Substitutions in a nanobody against a toxin-antitoxin system antitoxin subunit

The target was the antitoxin subunit of a toxin-antitoxin system from the Bacteroidota/Chlorobiota group: MSNGILINMFMDINESLDLIQKRFSKISSYSDFIINEDGLEKLDSISMRLQVIGETLKKISNSSPYFLEKYDEIEWKKIIGLRDIISHNYFDIDAEIIFDICENHIPNLSKAVSKILSEIKE

The starting nanobody, numbered sequentially rather than by an antibody scheme, was: QVQLVEYGGGSVQAGGYLRLSCVASGSTIIPYTVGWYRQAPGKERELVASIDVLDFEKYADSVKGRFTISRDNAKNTVYLQMNSLKPEDTAVYYCAAWRGSRPDLAYWGQGTQVTVSS

Predicted starting complex, target first:
Amino acid sequence: MSNGILINMFMDINESLDLIQKRFSKISSYSDFIINEDGLEKLDSISMRLQVIGETLKKISNSSPYFLEKYDEIEWKKIIGLRDIISHNYFDIDAEIIFDICENHIPNLSKAVSKILSEIKE
Amino acid sequence: QVQLVEYGGGSVQAGGYLRLSCVASGSTIIPYTVGWYRQAPGKERELVASIDVLDFEKYADSVKGRFTISRDNAKNTVYLQMNSLKPEDTAVYYCAAWRGSRPDLAYWGQGTQVTVSS
Repeated sequence: MSNGILINMFMDINESLDLIQKRFSKISSYSDFIINEDGLEKLDSISMRLQVIGETLKKISNSSPYFLEKYDEIEWKKIIGLRDIISHNYFDIDAEIIFDICENHIPNLSKAVSKILSEIKE
Repeated sequence: QVQLVEYGGGSVQAGGYLRLSCVASGSTIIPYTVGWYRQAPGKERELVASIDVLDFEKYADSVKGRFTISRDNAKNTVYLQMNSLKPEDTAVYYCAAWRGSRPDLAYWGQGTQVTVSS
């Protein structure tokens, strides 16, 4: 995979992470996702972006098998598992699961992606 | 509401191994973080290991490298593999399951005794 394609993929991931964090900044508990239409729209938007991140990371892992291993502060195989949790085959996306992921995993992932972009952008 | 039952406790000599199982019923374990806690006589209950919904694992410093937590969602079960057991590992081991970042709202098993003799 060319360096330019890899940079674009991480830029797409970073954009999705920024949007997730912006949407999540207004969420104080998992119930904020489900008490009204505005919360449900955020839940749907965040869930879609998490799925895109997982799919994009899977493509990077397949195309550049050892690149992600250089950044071992993130367990990438587990993050790629976002695809399985937010599958269209699971219509009951659990607001508590999405809240937990946003609270406990997204900040570290965002930091790692920012670091990767700064190092590969020459 | 989820019901949890621990299996696999018993007596073993120091250096030995045991595998604990936490079997869930009444609800799927998929949306839960599951933790193993232990409590020795006269001591406070302490978290030993936990596994979250993405299978991220956490361990107490005293068990790192010796204990491994894992989950099998198809069997609705969480395991604790305990290797290189020490007399200090002697305790009642409890399984707990909670959603999100709320371990204070955990469901608890009744516990299983682990005894490690020197």

All the structures and binding outcomes that follow were computed, and none was measured.

1. The first variant had arginine in place of the binder's Ile30, in CDR1, and its affinity was estimated to be higher than that of the starting design. Isoleucine had made no lasting contact with the target, whereas arginine hydrogen-bonded to the backbone of the target's Asp84. Its long side chain and hydrogen-bond donors presumably let it reach a partner that isoleucine could not use. This variant became the baseline, the design on which the next substitution was made.

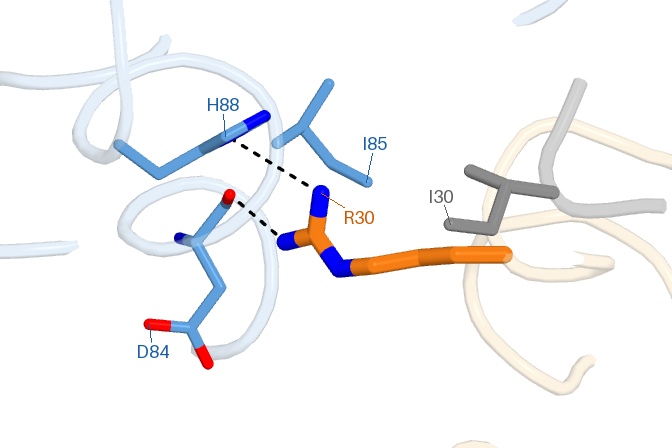
Arginine (orange) in place of Ile30 (gray), with the target's Asp84, Ile85 and His88 (blue). Dashes in these pictures mark polar contacts in a single prediction; a bond that most other predictions lack is treated as absent in the text.

2. With isoleucine in place of Val53, in CDR2, the target was predicted to be bound less well than by the baseline. Valine had rested against the target's Ile97, and isoleucine, one carbon larger, reached both Ile97 and Ile101. That looked like a reasonable hydrophobic match, so the contacts did not explain the loss. Valine stayed.

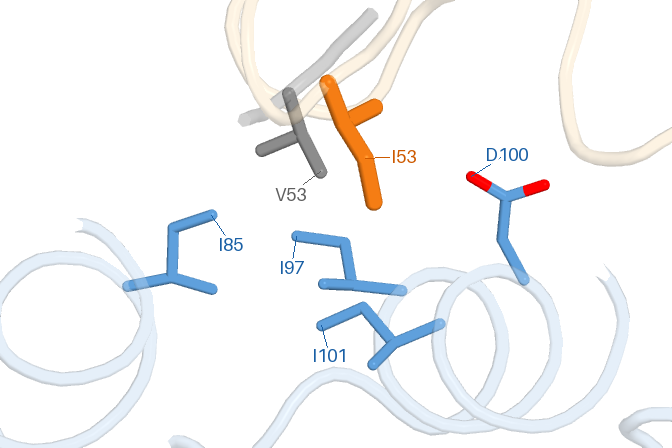
Isoleucine in place of Val53, with the target's Ile85, Ile97, Asp100 and Ile101.

3. The variant with arginine in place of Gly100, in CDR3, was computed to bind more strongly. Glycine had only grazed the target's Glu96 and Asp100. Arginine formed a salt bridge with that aspartate, lay against the target's Asn104 and hydrogen-bonded to its His105. A positive side chain facing an acidic helix surface apparently more than made up for the binder's Val53 losing contact with Ile97. Arg100 joined Arg30 in the baseline.

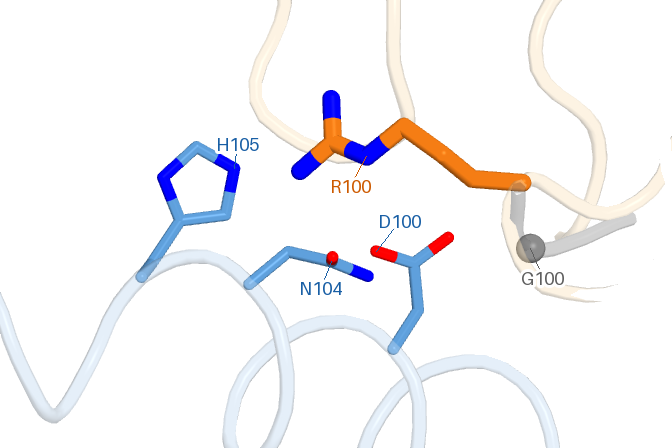
Arginine in place of Gly100, with the earlier binder laid onto the new pose and the target's Asp100, Asn104 and His105 drawn.

4. With asparagine in place of Val53, predicted binding was greatly reduced. In this baseline the valine sat against the target's Asp100, while the asparagine variant could not be placed reliably on the target, leaving no new contacts to read. A polar amide may have been a poor fit so close to the target's Ile97 and Ile101. The substitution was dropped.

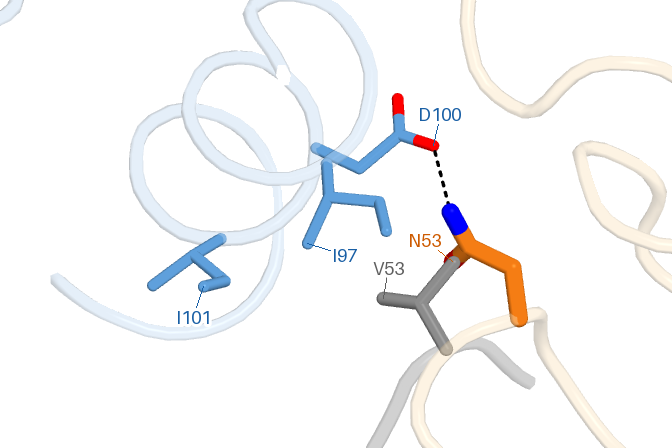
Asparagine in place of Val53, with the target's Ile97, Asp100 and Ile101.

5. Asparagine in place of Arg30 was predicted to be highly detrimental to binding. By now the arginine was lying against the target's Ile97, so its original hydrogen bond had not been a fixed feature. The variant had no dependable binding arrangement. Asparagine can also donate hydrogen bonds, but it lacks arginine's reach and charge, and either could have mattered. Arg30 was kept.

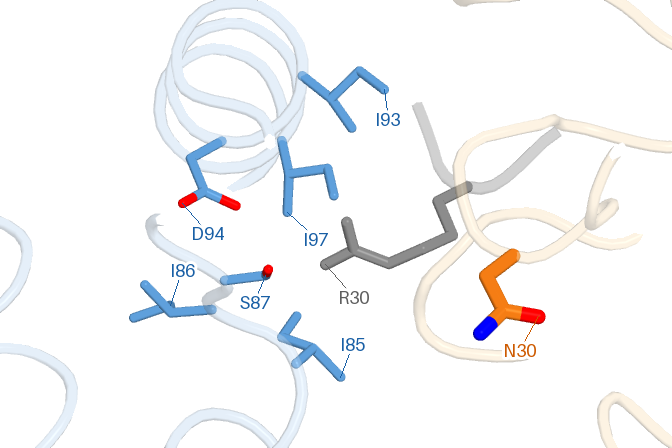
Asparagine in place of Arg30, with target residues including Ile85, Asp94 and Ile97.

6. There was reason to expect that glutamate in place of Arg99, in CDR3, made binding much weaker. The arginine had lain along the target's Glu96 and formed a salt bridge with it. With glutamate, the model could not settle on a complex. The likely cause was that reversing the charge turned an attraction into a repulsion between two carboxylates. The baseline kept Arg99.

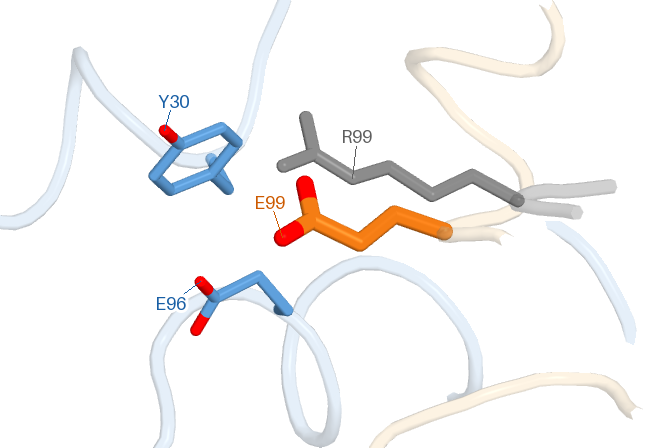
Glutamate in place of Arg99, with the target's Tyr30 and Glu96.

7. With threonine in place of Leu54, in CDR2, the estimated affinity fell far below that of the baseline. Leucine had nestled among the target's Leu82, Ile85, Ile101 and His105, a largely hydrophobic patch on its helices. The variant's position on the target was uncertain. Threonine is shorter, polar and branched at the beta carbon, so it probably could not fill the same space. Leucine remained.

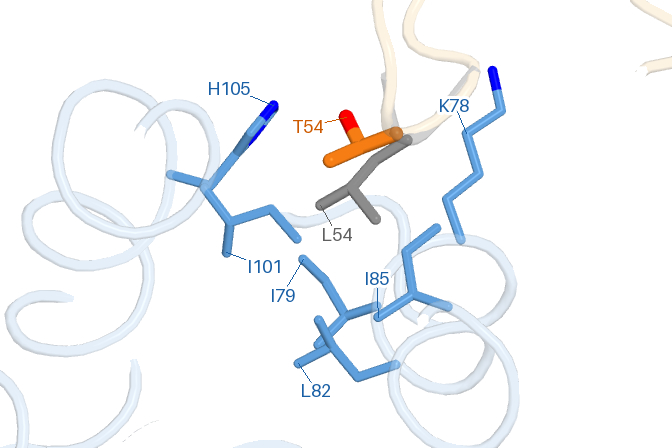
Threonine in place of Leu54, laid onto the earlier design's pose, with target residues including Leu82, Ile85, Ile101 and His105.

8. Following the substitution of glycine for Pro31, in CDR1, the target was expected to be bound better than by the baseline. Proline had pressed against the target's Ile97, and glycine only brushed it, so the contacts alone did not account for the gain. One possibility was that exchanging a rigid ring for a flexible backbone let the loop settle more comfortably. Gly31 was carried forward with Arg30 and Arg100.

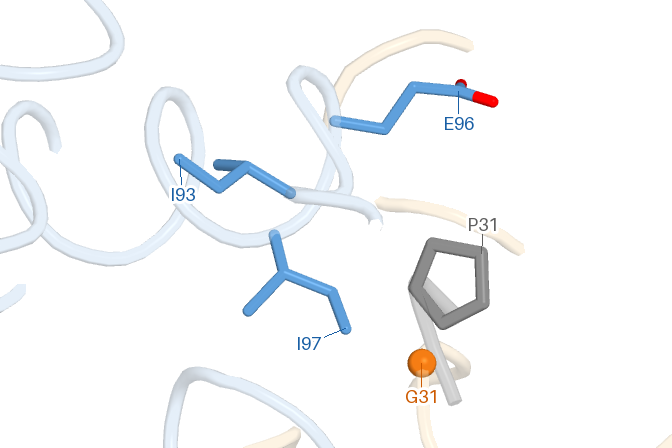
Glycine in place of Pro31, with the target's Ile93, Glu96 and Ile97.

9. The variant with tyrosine in place of Phe56, in CDR2, probably bound far less strongly, according to the model. The phenylalanine ring had lain against the target's Glu75, Lys78, Ile79 and His105, and no trustworthy complex emerged with tyrosine. The only chemical difference was a hydroxyl, which may have lacked room or a hydrogen-bond partner at the tip of the ring. Phe56 stayed.

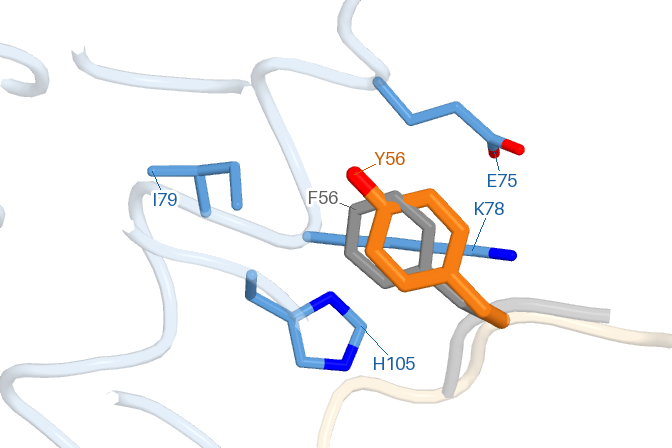
Tyrosine in place of Phe56, with the target's Glu75, Lys78, Ile79 and His105.

10. With glycine back in place of Arg100, modelled binding was sharply reduced. Arginine's salt bridge to the target's Asp100 and its contact with Asn104 gave way to slight contact with Glu96 and Asp100. The binder's Ser101 also lost its hold on the target's Tyr30 and Glu96 and hydrogen-bonded to Glu103 instead, while the binder's Val53 returned to Ile97. This suggested that Arg100 helped position its neighbour as well as making contacts itself. It was retained.

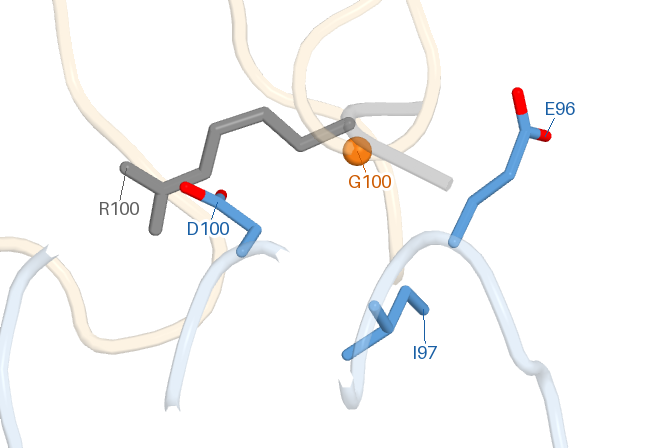
Glycine in place of Arg100, with the earlier binder laid onto the new pose and the target's Glu96, Ile97 and Asp100 drawn.

11. Isoleucine in place of Leu54 was predicted to harm binding severely. Leucine had been touching the target's Leu82, Ile101 and His105, whereas the variant found no convincing position. These two side chains are isomers, so greasiness alone was evidently not enough. Isoleucine, like threonine, branches next to the backbone, and the patch may have needed leucine's more distant branch. The baseline was unchanged.

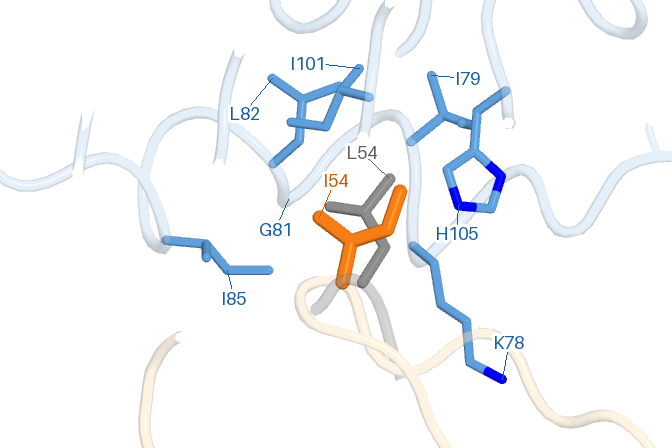
Isoleucine in place of Leu54, with target residues including Leu82, Ile85, Ile101 and His105.

12. The model gave reason to expect much weaker binding with isoleucine in place of Arg102, in CDR3. The arginine had rested on the target's Tyr30 and formed a salt bridge with Glu96. The variant's contacts could not be established. Isoleucine might in principle sit against an aromatic ring, but it offers nothing to a carboxylate, which plausibly explained the loss. Arg102 stayed.

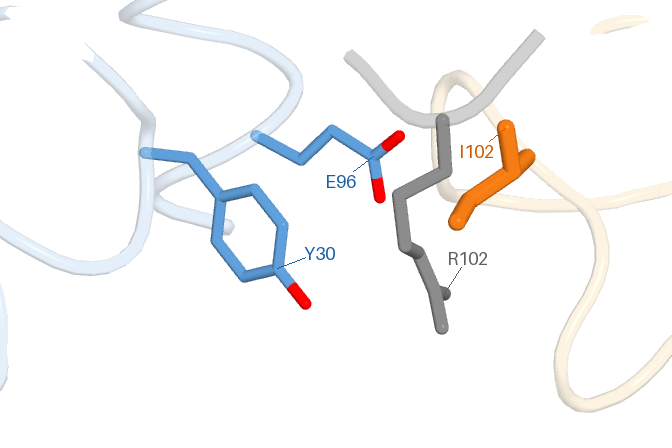
Isoleucine in place of Arg102, with the target's Tyr30 and Glu96.

13. Isoleucine in place of Val53 was tried again, now alongside Gly31 and Arg100, and the affinity was estimated to exceed that of the baseline. Valine had touched only the target's Asp100. Isoleucine kept that contact and added Ile97, although the binder's Leu54 lost touch with Ile101. The same substitution had been unfavorable in the second variant, so its value depended on its surroundings. Perhaps the extra carbon was useful once neither Val53 nor Pro31 covered Ile97. Ile53 entered the baseline.

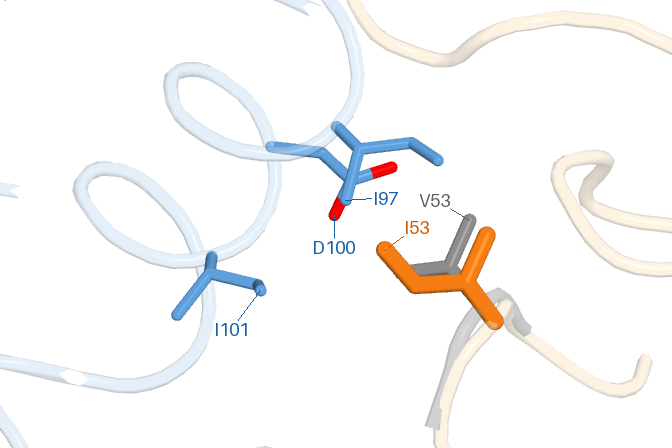
Isoleucine in place of Val53, with the target's Ile97, Asp100 and Ile101.

14. With proline in place of Arg100, the target was predicted to be bound far less well. Proline still touched the target's Asp100, but the salt bridge, the contact with Asn104 and the hydrogen bond to His105 were gone, and the binder's Ser101 no longer lay against Glu96. Elsewhere, the binder's Arg30 gained a hydrogen bond to the backbone of Ile85, and its Asp52 was no longer close to the like-charged Asp100. Those changes apparently could not compensate for losing a long, charged side chain. Arginine was kept.

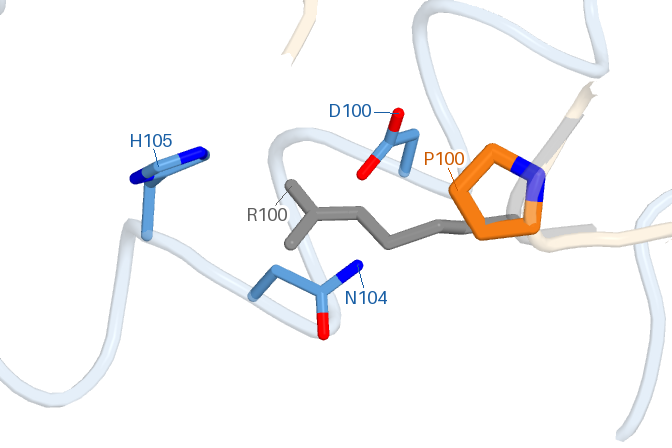
Proline in place of Arg100, with the target's Asp100, Asn104 and His105.

15. The variant with glycine in place of Ser101, in CDR3, was computed to bind much less strongly. Serine had fitted against the target's Tyr30 and Glu96 and hydrogen-bonded to the glutamate, while the variant could not be positioned with any certainty. Glycine removed the hydroxyl and probably loosened the loop, and either effect might have been responsible. Serine remained.

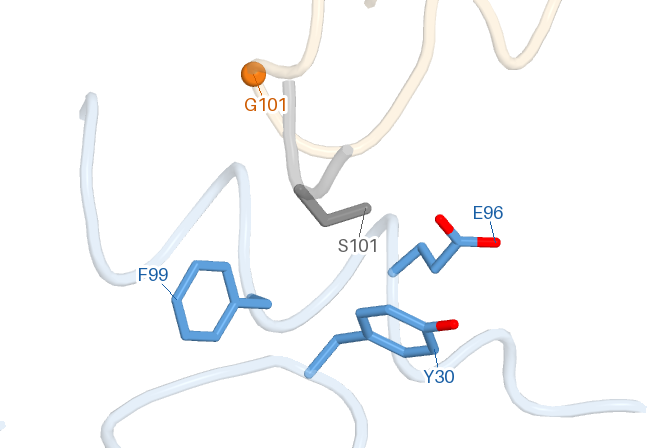
Glycine in place of Ser101, laid onto the earlier design's pose, with the target's Tyr30, Glu96 and Phe99.

16. With asparagine in place of Asp52, in CDR2, predicted binding dropped steeply. The aspartate had sat near the target's Asp100, an apparently unfavorable pairing, but it had also hydrogen-bonded to His105. Neutralizing it yielded no reliable complex. The carboxylate may have been the better partner for the histidine, or may have helped organize the binder's own loops. Asp52 stayed.

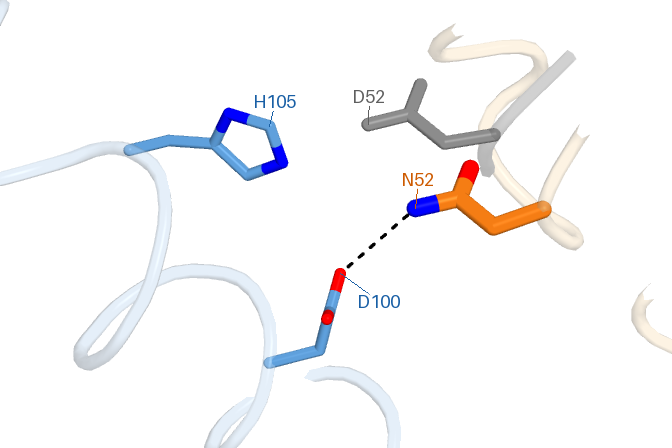
Asparagine in place of Asp52, with the target's Asp100 and His105.

17. Applied to the baseline containing Ile53, glycine in place of Arg100 was predicted to be detrimental, though by less than before. Arginine's interactions with the target's Asp100, Asn104 and His105 shrank to a glancing contact with Asp100. Once more the binder's Ser101 left Tyr30 and Glu96 for a hydrogen bond to Glu103, supporting the idea that the two CDR3 residues worked together. Arg100 was retained.

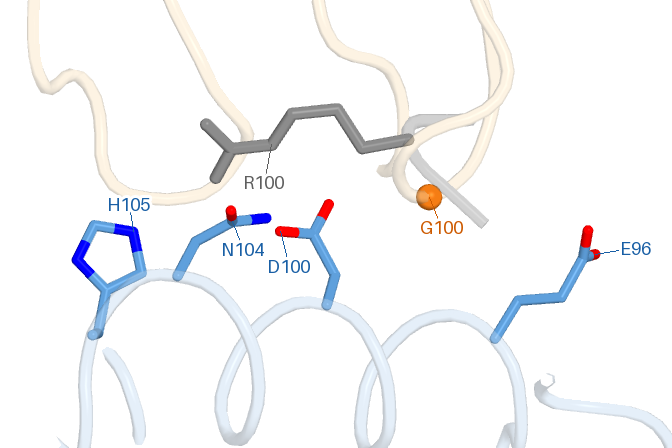
Glycine in place of Arg100, with the target's Glu96, Asp100, Asn104 and His105.

18. There was reason to expect that glutamate in place of Arg102 weakened binding greatly. Arginine had lain against the target's Tyr30 and Glu96, forming a salt bridge with the latter, and the variant gave no credible arrangement. Glutamate would be expected to repel Glu96. Since neutral isoleucine had also fared badly, losing the arginine was probably costly even without that repulsion. The substitution was not kept.

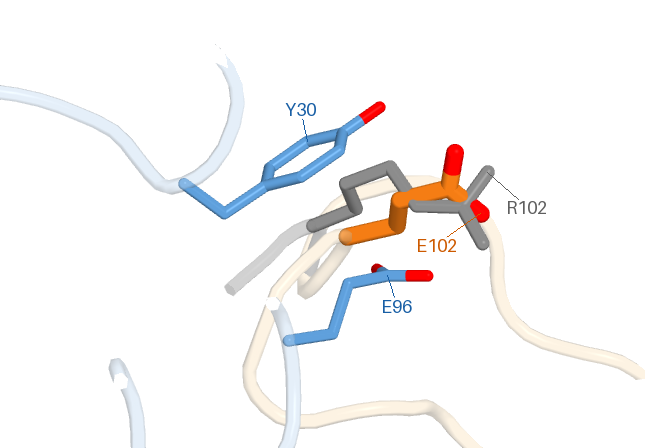
Glutamate in place of Arg102, laid onto the earlier design's pose, with the target's Tyr30 and Glu96.

The best design overall was the thirteenth variant, carrying Arg30, Gly31, Ile53 and Arg100. It was predicted to bind far better than the starting nanobody, with a confidently modelled interface.

Its sequence was: QVQLVEYGGGSVQAGGYLRLSCVASGSTIRGYTVGWYRQAPGKERELVASIDILDFEKYADSVKGRFTISRDNAKNTVYLQMNSLKPEDTAVYYCAAWRRSRPDLAYWGQGTQVTVSS

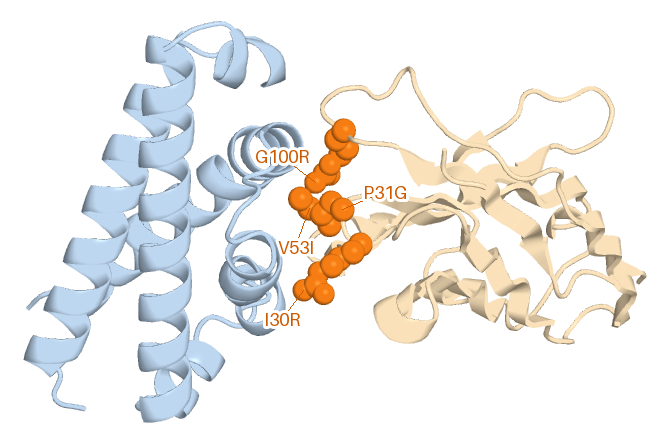
The whole final complex, with the target in pale blue, the binder in pale orange and the side chains that differ from the start as orange spheres.

Taken together, the predictions favored a positively charged CDR3 facing the target's acidic residues. The binder's Arg99 paired with Asp94 and Glu96, its Arg100 with Asp100, and its Arg102 with Glu96, while the small hydroxyl side chain of Ser101 fitted against the target's Tyr30 and Glu96. Acidic residues at binder positions 99 or 102 were disfavored, as were glycine or proline at 100, glycine at 101 and isoleucine at 102.

In CDR2, the predictions favored closely fitted hydrophobic side chains: leucine at 54 against the target's Leu82 and His105, phenylalanine at 56 against Glu75, Lys78, Ile79 and His105, and isoleucine at 53 against Ile97, this last only once Gly31 and Arg100 were present. They argued against asparagine at 53, beta-branched residues at 54 and tyrosine at 56. The binder's Asp52, hydrogen-bonded to His105, was preferred to asparagine despite the nearby negative charge. Its Asp55 and Glu57 engaged the target's Lys78, but neither was varied.

In CDR1, the predictions favored a long arginine at 30, which ended up against the target's Ile85, and glycine over proline at 31. Across the interface, they suggested caution with seemingly conservative substitutions and attention to how each side chain fitted among its neighbours.